Scientist: The target is a RimJ/RimL family N-acetyltransferase from Sphingomonadales: MTKDDSLGLLVTLRDGDLTLEPLREEHRAALKAVCAEDQNIWEMYALSYAPDAFDDSFYKLLTNPARLPFAAVSGGEIAGVTAWIDANPRWLSAEIGNTYLSPRFRQNKVNGRMKRLLIAHGFACGLKRIQLCVDTRNERSQAACRKIGATLEGVLRNHMITWTGYLRDSAVFSIVERDRERLGY

The starting antibody Fv, numbered sequentially along each chain, is: VH: QVQLVQSGAEVKKPGASVKVSCKGSGYTFKHYNIHWVRQAPGQRLEWIGEIDNFDLYPYYNQKFKGRVTLTVDISASTAYMELSSLRSEDTAVYYCARSESADVDLWPMDVWGQGTLVTVSS VL: DVVMTQSPLSLPVTPGEPASISCRSSQSVSDGFGLNYLNWYLQKPGQSPQLLIYGASNRASGVPDRFSGSGSGTDFTLKISRVEAEDVGVYYCMQDFHSPYTFGQGTKVEIK

The two are predicted to dock like this:
Amino acid sequence: MTKDDSLGLLVTLRDGDLTLEPLREEHRAALKAVCAEDQNIWEMYALSYAPDAFDDSFYKLLTNPARLPFAAVSGGEIAGVTAWIDANPRWLSAEIGNTYLSPRFRQNKVNGRMKRLLIAHGFACGLKRIQLCVDTRNERSQAACRKIGATLEGVLRNHMITWTGYLRDSAVFSIVERDRERLGY
Amino acid sequence: QVQLVQSGAEVKKPGASVKVSCKGSGYTFKHYNIHWVRQAPGQRLEWIGEIDNFDLYPYYNQKFKGRVTLTVDISASTAYMELSSLRSEDTAVYYCARSESADVDLWPMDVWGQGTLVTVSS
Amino acid sequence: DVVMTQSPLSLPVTPGEPASISCRSSQSVSDGFGLNYLNWYLQKPGQSPQLLIYGASNRASGVPDRFSGSGSGTDFTLKISRVEAEDVGVYYCMQDFHSPYTFGQGTKVEIK
């Protein structure tokens, strides 16, 4: 299960007690337990990490060549997952996605610190474009994208079919190289 | 007009429970968190906990271990704090306050309710 | 729990003069990206607390520019460049980086 990462995007990243580690098999059990604490949100996700779907979703995340996934570790505990999606070394672009953070860790500013770690690292690796795709039903995540300074570029109609069979429209946000100075990257 | 309106004052005996309501208006209630903060007479403000109105997940100050329950009725745009096993030192004004969700970097408590006096006496 | 310590606890002022309130935390309330999770609230007599400053230095909507905040890590300051009569009340610093979130003791500002 070796993934091609010519840009060096999948490396350990750290901010204080927060570490993003390349996802590995040994993270499975702890992550499964953490995801089981949150039952009712998976309908808004492209994949479910609920107990009955977790192992399949984890396997797909770990083995998909289009994903460069991380375990988020806060204070020594597994807090969630995130990934680079569709990293393109020719166009110097990638998406941040497949993000889940356990509610237990949301008070420690983990979500914002995790995104800043990835964005700062992506630009350090030479990315020219970092995008975020958000389900148009998820008003909270869209507001969060605007507040981190990402630009809404539009809506992809019928963008994907989620694990529930829902035909999802996605709002596309981006942060590009010329935004770095304004945003402090 | 963004507003939080709390239920009225309560007088309780030690060992009883109290449930304080906090109704939001003038904004999209489910996009924000509701915090609960109390102030005993002459004392500093003390954070009790918060609840995320989107995923309904509560967060508690461990000091209130097992005595506080935070809930939300989204359809009524109303948050509730229930405090059980009341003691005389729980006599305080209880405030609700909203914040942005933890998905943003900074989420201070930007709008506060008027406060609810809870008096615990024998 | 992070202990928040304010100084002074009582601050009599003359209208038109500056005022300064210090807040020190027992642990850093800043992250590795320089965000400061330190807020200031004013509780006027008989009123609920109101937000003045968030993120150490950002004025909340509608707060006059005579209020300013500064600091990082464990040391923070609220300044009022020119105190007005409506500024009386108790000022609290509050950290929201480490759960449980905690407030300082309060600084009572009053006209002398």

Colleague: All structures and binding outcomes here are computed predictions, not measurements.

Scientist: With H: and L: marking the heavy and light chains, and target residues unprefixed, the first design changes H:phenylalanine 54 to tyrosine and H:aspartate 55 to isoleucine in CDR-H2. H:Phe54 rests against Arg140, while H:Asp55 forms a salt bridge with Arg106 but lies near Asp38. What happens?

Colleague: The pair is predicted to be advantageous, and this design becomes the parent. H:Tyr54 keeps the Arg140 contact, and H:Ile55 meets Pro103. Nonpolar packing, less repulsion from Asp38 or the added hydroxyl could each contribute.

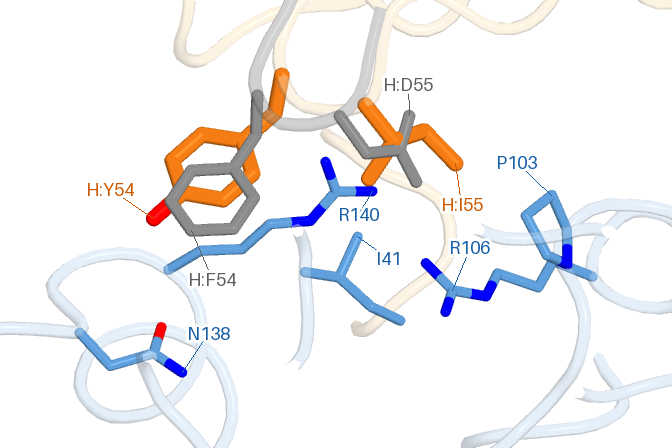
H:Phenylalanine 54 to tyrosine and H:aspartate 55 to isoleucine near Pro103, Arg106 and Arg140, with old side chains gray, new ones orange and target residues blue. These views use one predicted model apiece and draw its polar contacts as dashes; a bond that most other predictions lack is treated as absent in the text.

Scientist: What about L:tyrosine 101 to arginine in CDR-L3? The tyrosine hydrogen-bonds to the backbone of Gln107.

Colleague: It is predicted to be tolerated, with no gain, so the parent stays. Arginine loses that bond and sits near the similarly charged Lys109, apparently at little net cost.

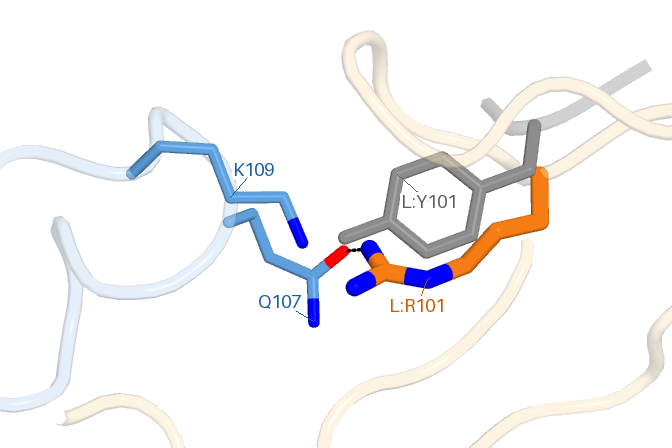
L:Tyrosine 101 to arginine, with Gln107 and Lys109.

Scientist: Suppose we combine L:phenylalanine 33 to glycine in CDR-L1 with L:phenylalanine 97 to aspartate in CDR-L3. The first ring lies against Arg116 and Leu117, the second against Lys109 and Arg113.

Colleague: That is predicted to be damaging. L:Gly33 only grazes Asp15, and L:Asp97 hardly reaches Lys109. Lysine and arginine have long hydrocarbon stems that rings can cover, so lost packing is a plausible cause.

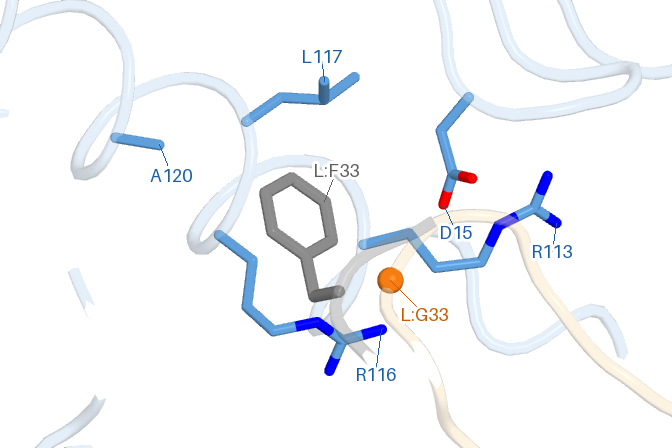
L:Phenylalanine 33 to glycine, with Asp15, Arg116 and Leu117.

Scientist: And L:phenylalanine 97 to aspartate with L:tyrosine 101 to proline? Those positions supply the packing against Lys109 and Arg113 and the bond to Gln107's backbone.

Colleague: This combination is also predicted to be damaging. Aspartate just brushes Lys109, proline finds no stable contact, and L:Asp31 leaves Arg113. The shared mutation casts suspicion on position 97, although proline may also distort the loop.

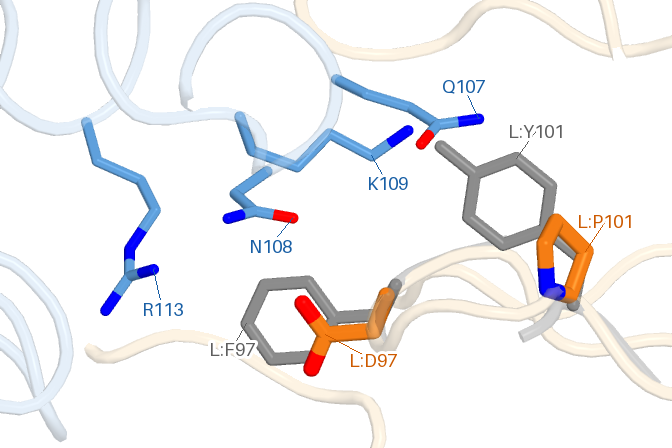
L:Phenylalanine 97 to aspartate and L:tyrosine 101 to proline, with Gln107, Lys109 and Arg113.

Scientist: H:Asp52 in CDR-H2 forms a salt bridge with Arg140. How does H:aspartate 52 to glycine fare alongside L:phenylalanine 97 to tyrosine, at the Lys109 and Arg113 contact?

Colleague: Together they are predicted to be severely damaging. The complex cannot be modelled reliably, so there are no new contacts to interpret. Losing the salt bridge may matter, but the tyrosine could share the blame.

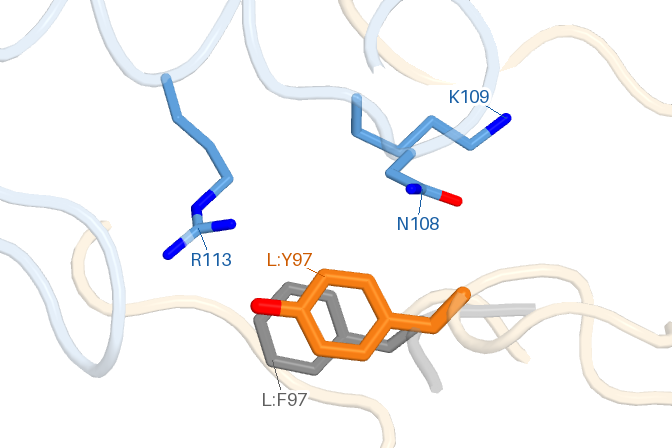
L:Phenylalanine 97 to tyrosine, with Asn108, Lys109 and Arg113.

Scientist: What does L:histidine 98 to tyrosine do? This CDR-L3 histidine only skims Asn108.

Colleague: The mutation is predicted to be tolerated, leaving the parent unchanged. Tyrosine makes equally little contact with Asn108, suggesting a peripheral position.

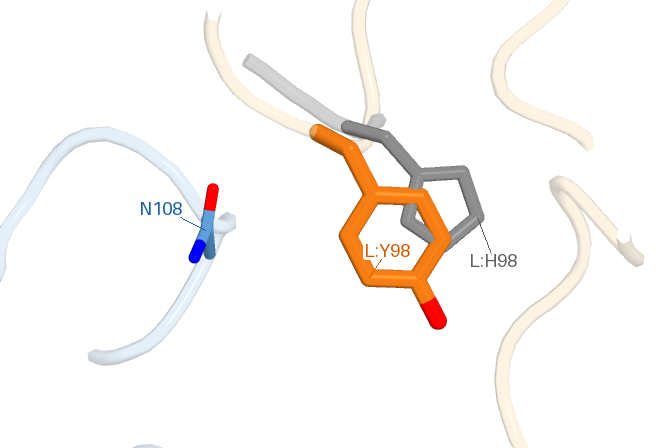
L:Histidine 98 to tyrosine beside Asn108.

Scientist: Next come H:serine 101 to asparagine in CDR-H3 and L:aspartate 31 to leucine in CDR-L1. The serine touches and hydrogen-bonds to Arg140. The aspartate, though near Asp15, contacts Arg113 and pairs with Arg116.

Colleague: They are predicted to be damaging. H:Asn101 still touches Arg140 and L:Leu31 touches Arg113, but the hydrogen bond and salt bridge disappear, as do bonds from L:Tyr37 to Arg116 and L:Tyr101 to Gln107. New contacts elsewhere in CDR-H3 seemingly cannot repay those polar losses.

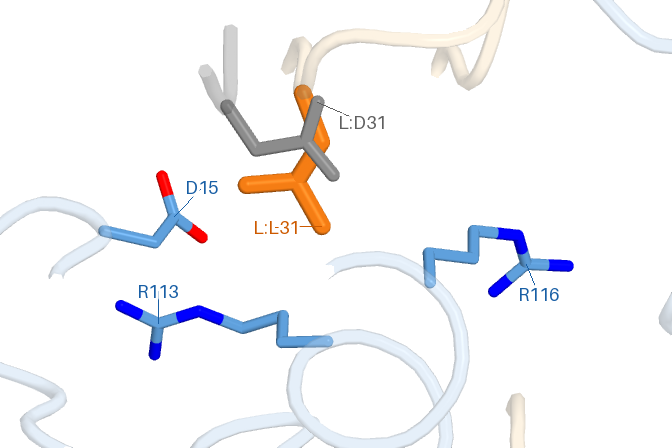
L:Aspartate 31 to leucine, with Asp15, Arg113 and Arg116.

Scientist: What if H:aspartate 52 to glycine accompanies L:tyrosine 101 to asparagine? Their partners in the parent are Arg140 and Gln107's backbone.

Colleague: The effect is predicted to be damaging. Neither replacement holds a lasting contact, and H:Glu50 loses its bond to Gln107. Since L:Tyr101 could give way to arginine, the missing Arg140 salt bridge is the likelier cause, though it isn't isolated.

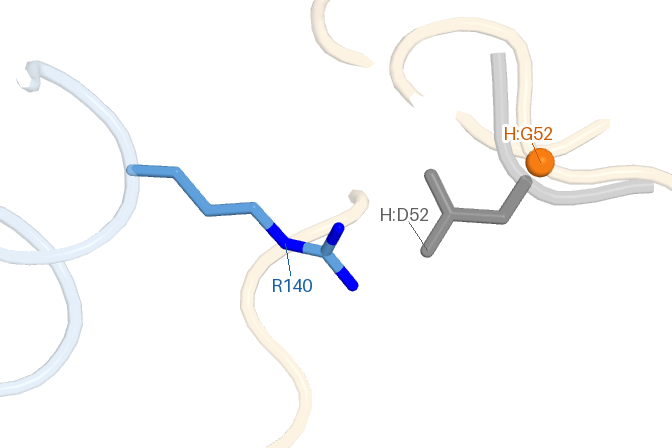
H:Aspartate 52 to glycine beside Arg140.

Scientist: How about returning H:isoleucine 55 to aspartate while changing L:phenylalanine 33 to glycine? The isoleucine touches Pro103, and the ring covers Arg116 and Leu117.

Colleague: This pair is predicted to be tolerated, and the parent is kept. H:Asp55 regains the Arg106 salt bridge, L:Gly33 grazes Asp15, and H:His31 loses its bond to Glu139. The ring may be dispensable and position 55 permissive, unless the two effects cancel.

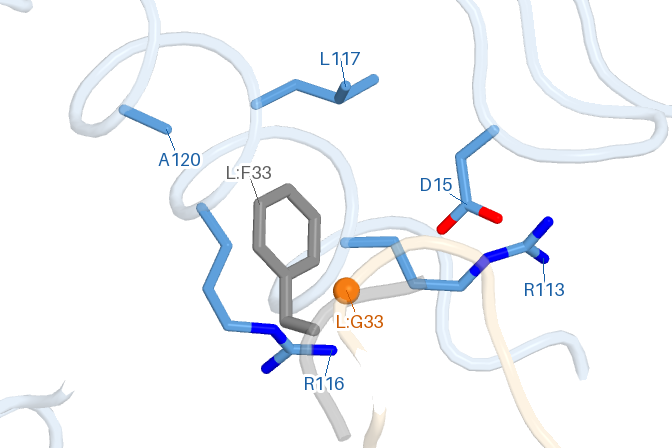
L:Phenylalanine 33 to glycine near Asp15, Arg116 and Leu117.

Scientist: Consider H:tyrosine 59 to threonine in CDR-H2 with L:phenylalanine 97 to glutamate. H:Tyr59 lies against Pro103 and Gln107 and hydrogen-bonds to Pro103's backbone, while L:Phe97 covers Lys109 and Arg113.

Colleague: That combination is predicted to be severely damaging. No trustworthy arrangement of the complex emerges, so I can only infer that removing both rings takes away too much packing.

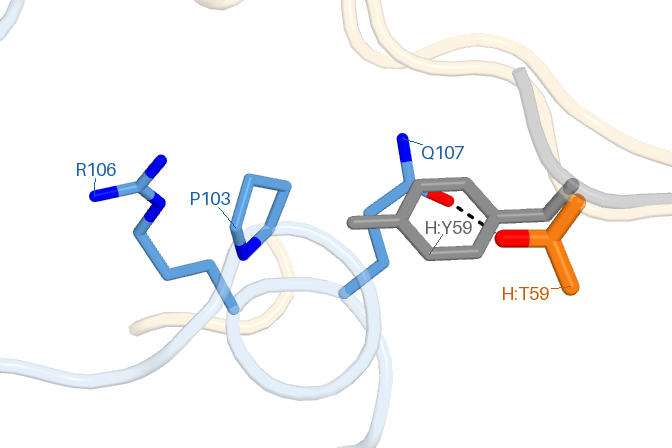
H:Tyrosine 59 to threonine, with Pro103, Arg106 and Gln107.

Scientist: In CDR-H3, H:Ala102 touches Arg106. What follows from H:alanine 102 to aspartate?

Colleague: It is predicted to be advantageous and joins the parent. H:Asp102 settles against Ala143 and Lys147, forming a salt bridge with the lysine, while H:Val104 gains contact with Ala144. A negative charge probably suits this basic stretch of helix.

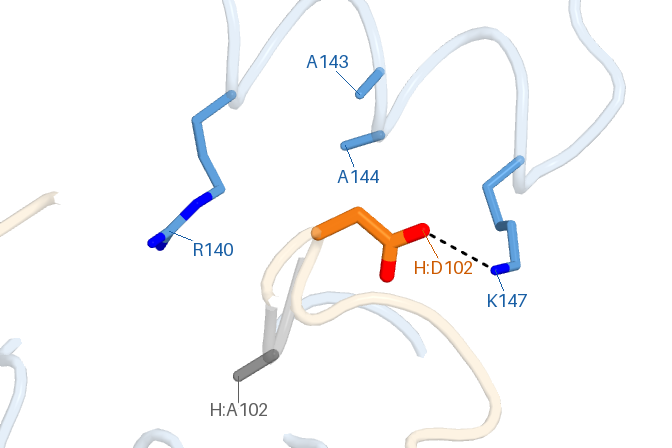
H:Alanine 102 to aspartate near Ala143, Ala144 and Lys147, with the old binder overlaid on the new pose.

Scientist: And L:phenylalanine 33 to glycine alone? In this parent the ring contacts Asp15, Arg116 and Leu117.

Colleague: By itself it is predicted to be tolerated, but it isn't carried forward. Glycine scarcely reaches Asp15, and heavy-chain contacts shift, with H:Asp102 gaining a salt bridge to Arg106 and H:Val104 losing Gly112 and Arg116. The ring appears optional, which further implicates position 97 in their earlier joint mutation.

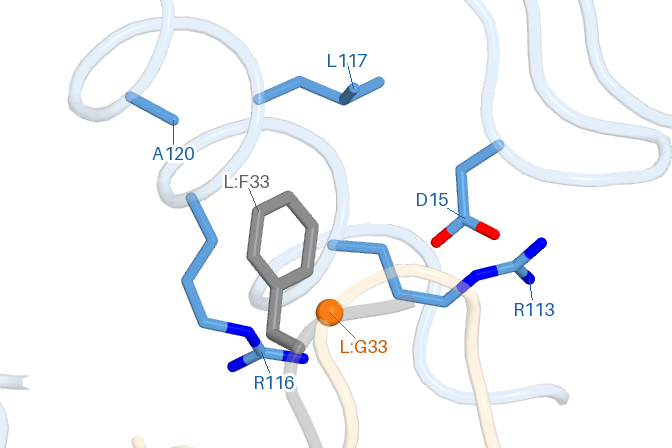
L:Phenylalanine 33 to glycine, with Asp15, Arg113, Arg116 and Leu117.

Scientist: What about H:tyrosine 59 to asparagine, where the tyrosine bonds to Pro103's backbone and rests on Pro103 and Gln107?

Colleague: That mutation is predicted to be damaging. Asparagine makes only glancing contact with Gln107 and Asn108, and both H:Glu50 and L:Ser99 lose bonds to Gln107. The tyrosine probably supplies reach and helps position that target loop for its neighbours.

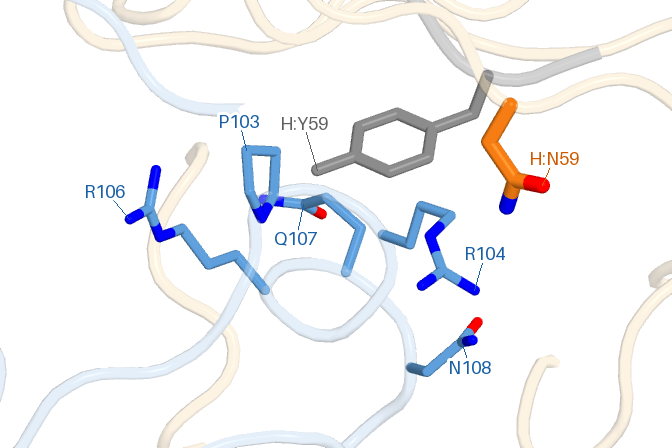
H:Tyrosine 59 to asparagine, with Pro103, Gln107 and Asn108.

Scientist: L:Tyr37 in CDR-L1 leans against Lys109. How does L:tyrosine 37 to arginine do?

Colleague: It is predicted to be severely damaging. Arginine still presses against Lys109, bringing two positive charges together, and L:Tyr101 loses its Gln107 bond. Direct packing may make repulsion costlier here than at light-chain position 101, where arginine is merely nearby.

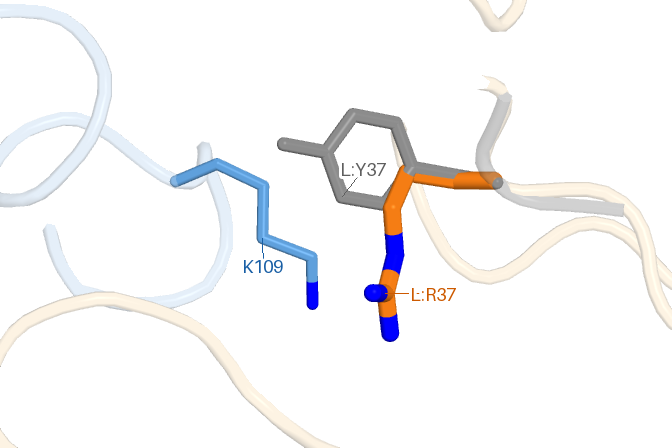
L:Tyrosine 37 to arginine beside Lys109.

Scientist: Take H:valine 104 to threonine with H:tryptophan 107 to serine, both in CDR-H3. The valine contacts Gly112, Ala144 and Lys147, and its backbone bonds to Arg116. The tryptophan only brushes Arg106 and Lys109.

Colleague: The pair is predicted to be advantageous, and both are kept. H:Thr104 retains valine's contacts, reaches Ile148 and hydrogen-bonds to Asn111, while H:Ser107 just skims Lys147. H:Asp102 also gains a backbone bond to Lys147. Threonine offers a hydroxyl on a valine-like shape, and removing tryptophan may let the loop settle, but neither can be credited alone.

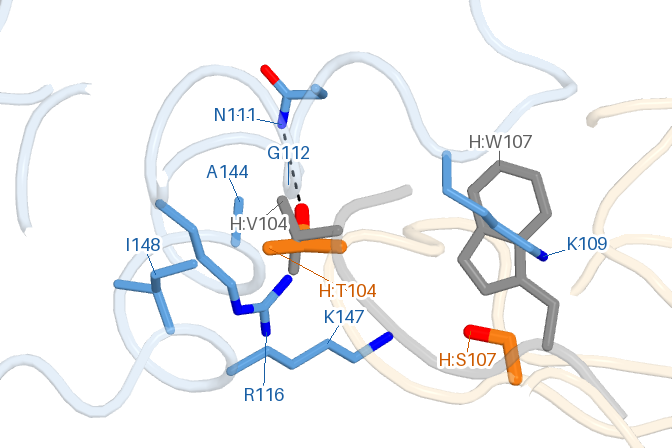
H:Valine 104 to threonine and H:tryptophan 107 to serine, with Lys109, Asn111, Lys147 and Ile148.

Scientist: Which design is best overall?

Colleague: That one, which is predicted to be far better than the start. It carries H:Tyr54, H:Ile55, H:Asp102, H:Thr104 and H:Ser107: VH: QVQLVQSGAEVKKPGASVKVSCKGSGYTFKHYNIHWVRQAPGQRLEWIGEIDNYILYPYYNQKFKGRVTLTVDISASTAYMELSSLRSEDTAVYYCARSESDDTDLSPMDVWGQGTLVTVSS VL: DVVMTQSPLSLPVTPGEPASISCRSSQSVSDGFGLNYLNWYLQKPGQSPQLLIYGASNRASGVPDRFSGSGSGTDFTLKISRVEAEDVGVYYCMQDFHSPYTFGQGTKVEIK

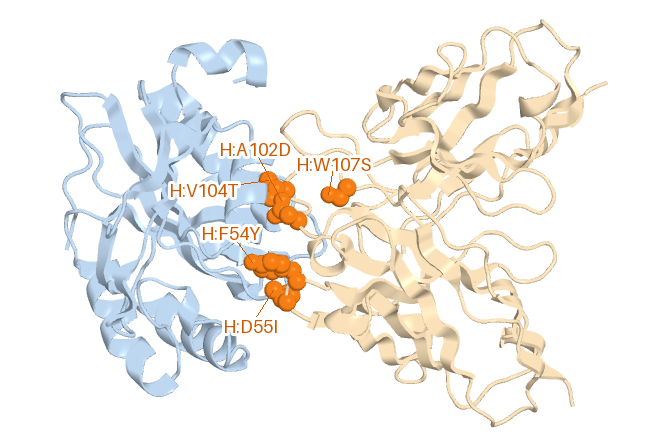
The final complex, with the target pale blue, the binder pale orange and side chains differing from the start as orange spheres.

Scientist: So what does this target want from a binder?

Colleague: The predictions favor acidic residues facing its basic surface: H:Asp52 at Arg140, H:Glu100 and H:Asp102 at Lys147, and H:Asp103 at Lys109. Of these, only H:Asp102 is tested alone. Small polar side chains fit alongside them, with H:Ser101 bonding to Arg140 and H:Thr104 to Asn111.

They also favor aromatic packing, with H:Tyr59 on Pro103 and Gln107, L:Tyr37 on Lys109, and probably L:Phe97 across Lys109 and Arg113. There is more latitude at L:Phe33, L:His98 and L:Tyr101. Avoid shortening H:Tyr59 or putting a positive charge in place of L:Tyr37. Paired mutations also argue against removing H:Asp52, replacing H:Ser101 and L:Asp31 together, or trading L:Phe97 for an acid, even though its neighbours on the target are basic.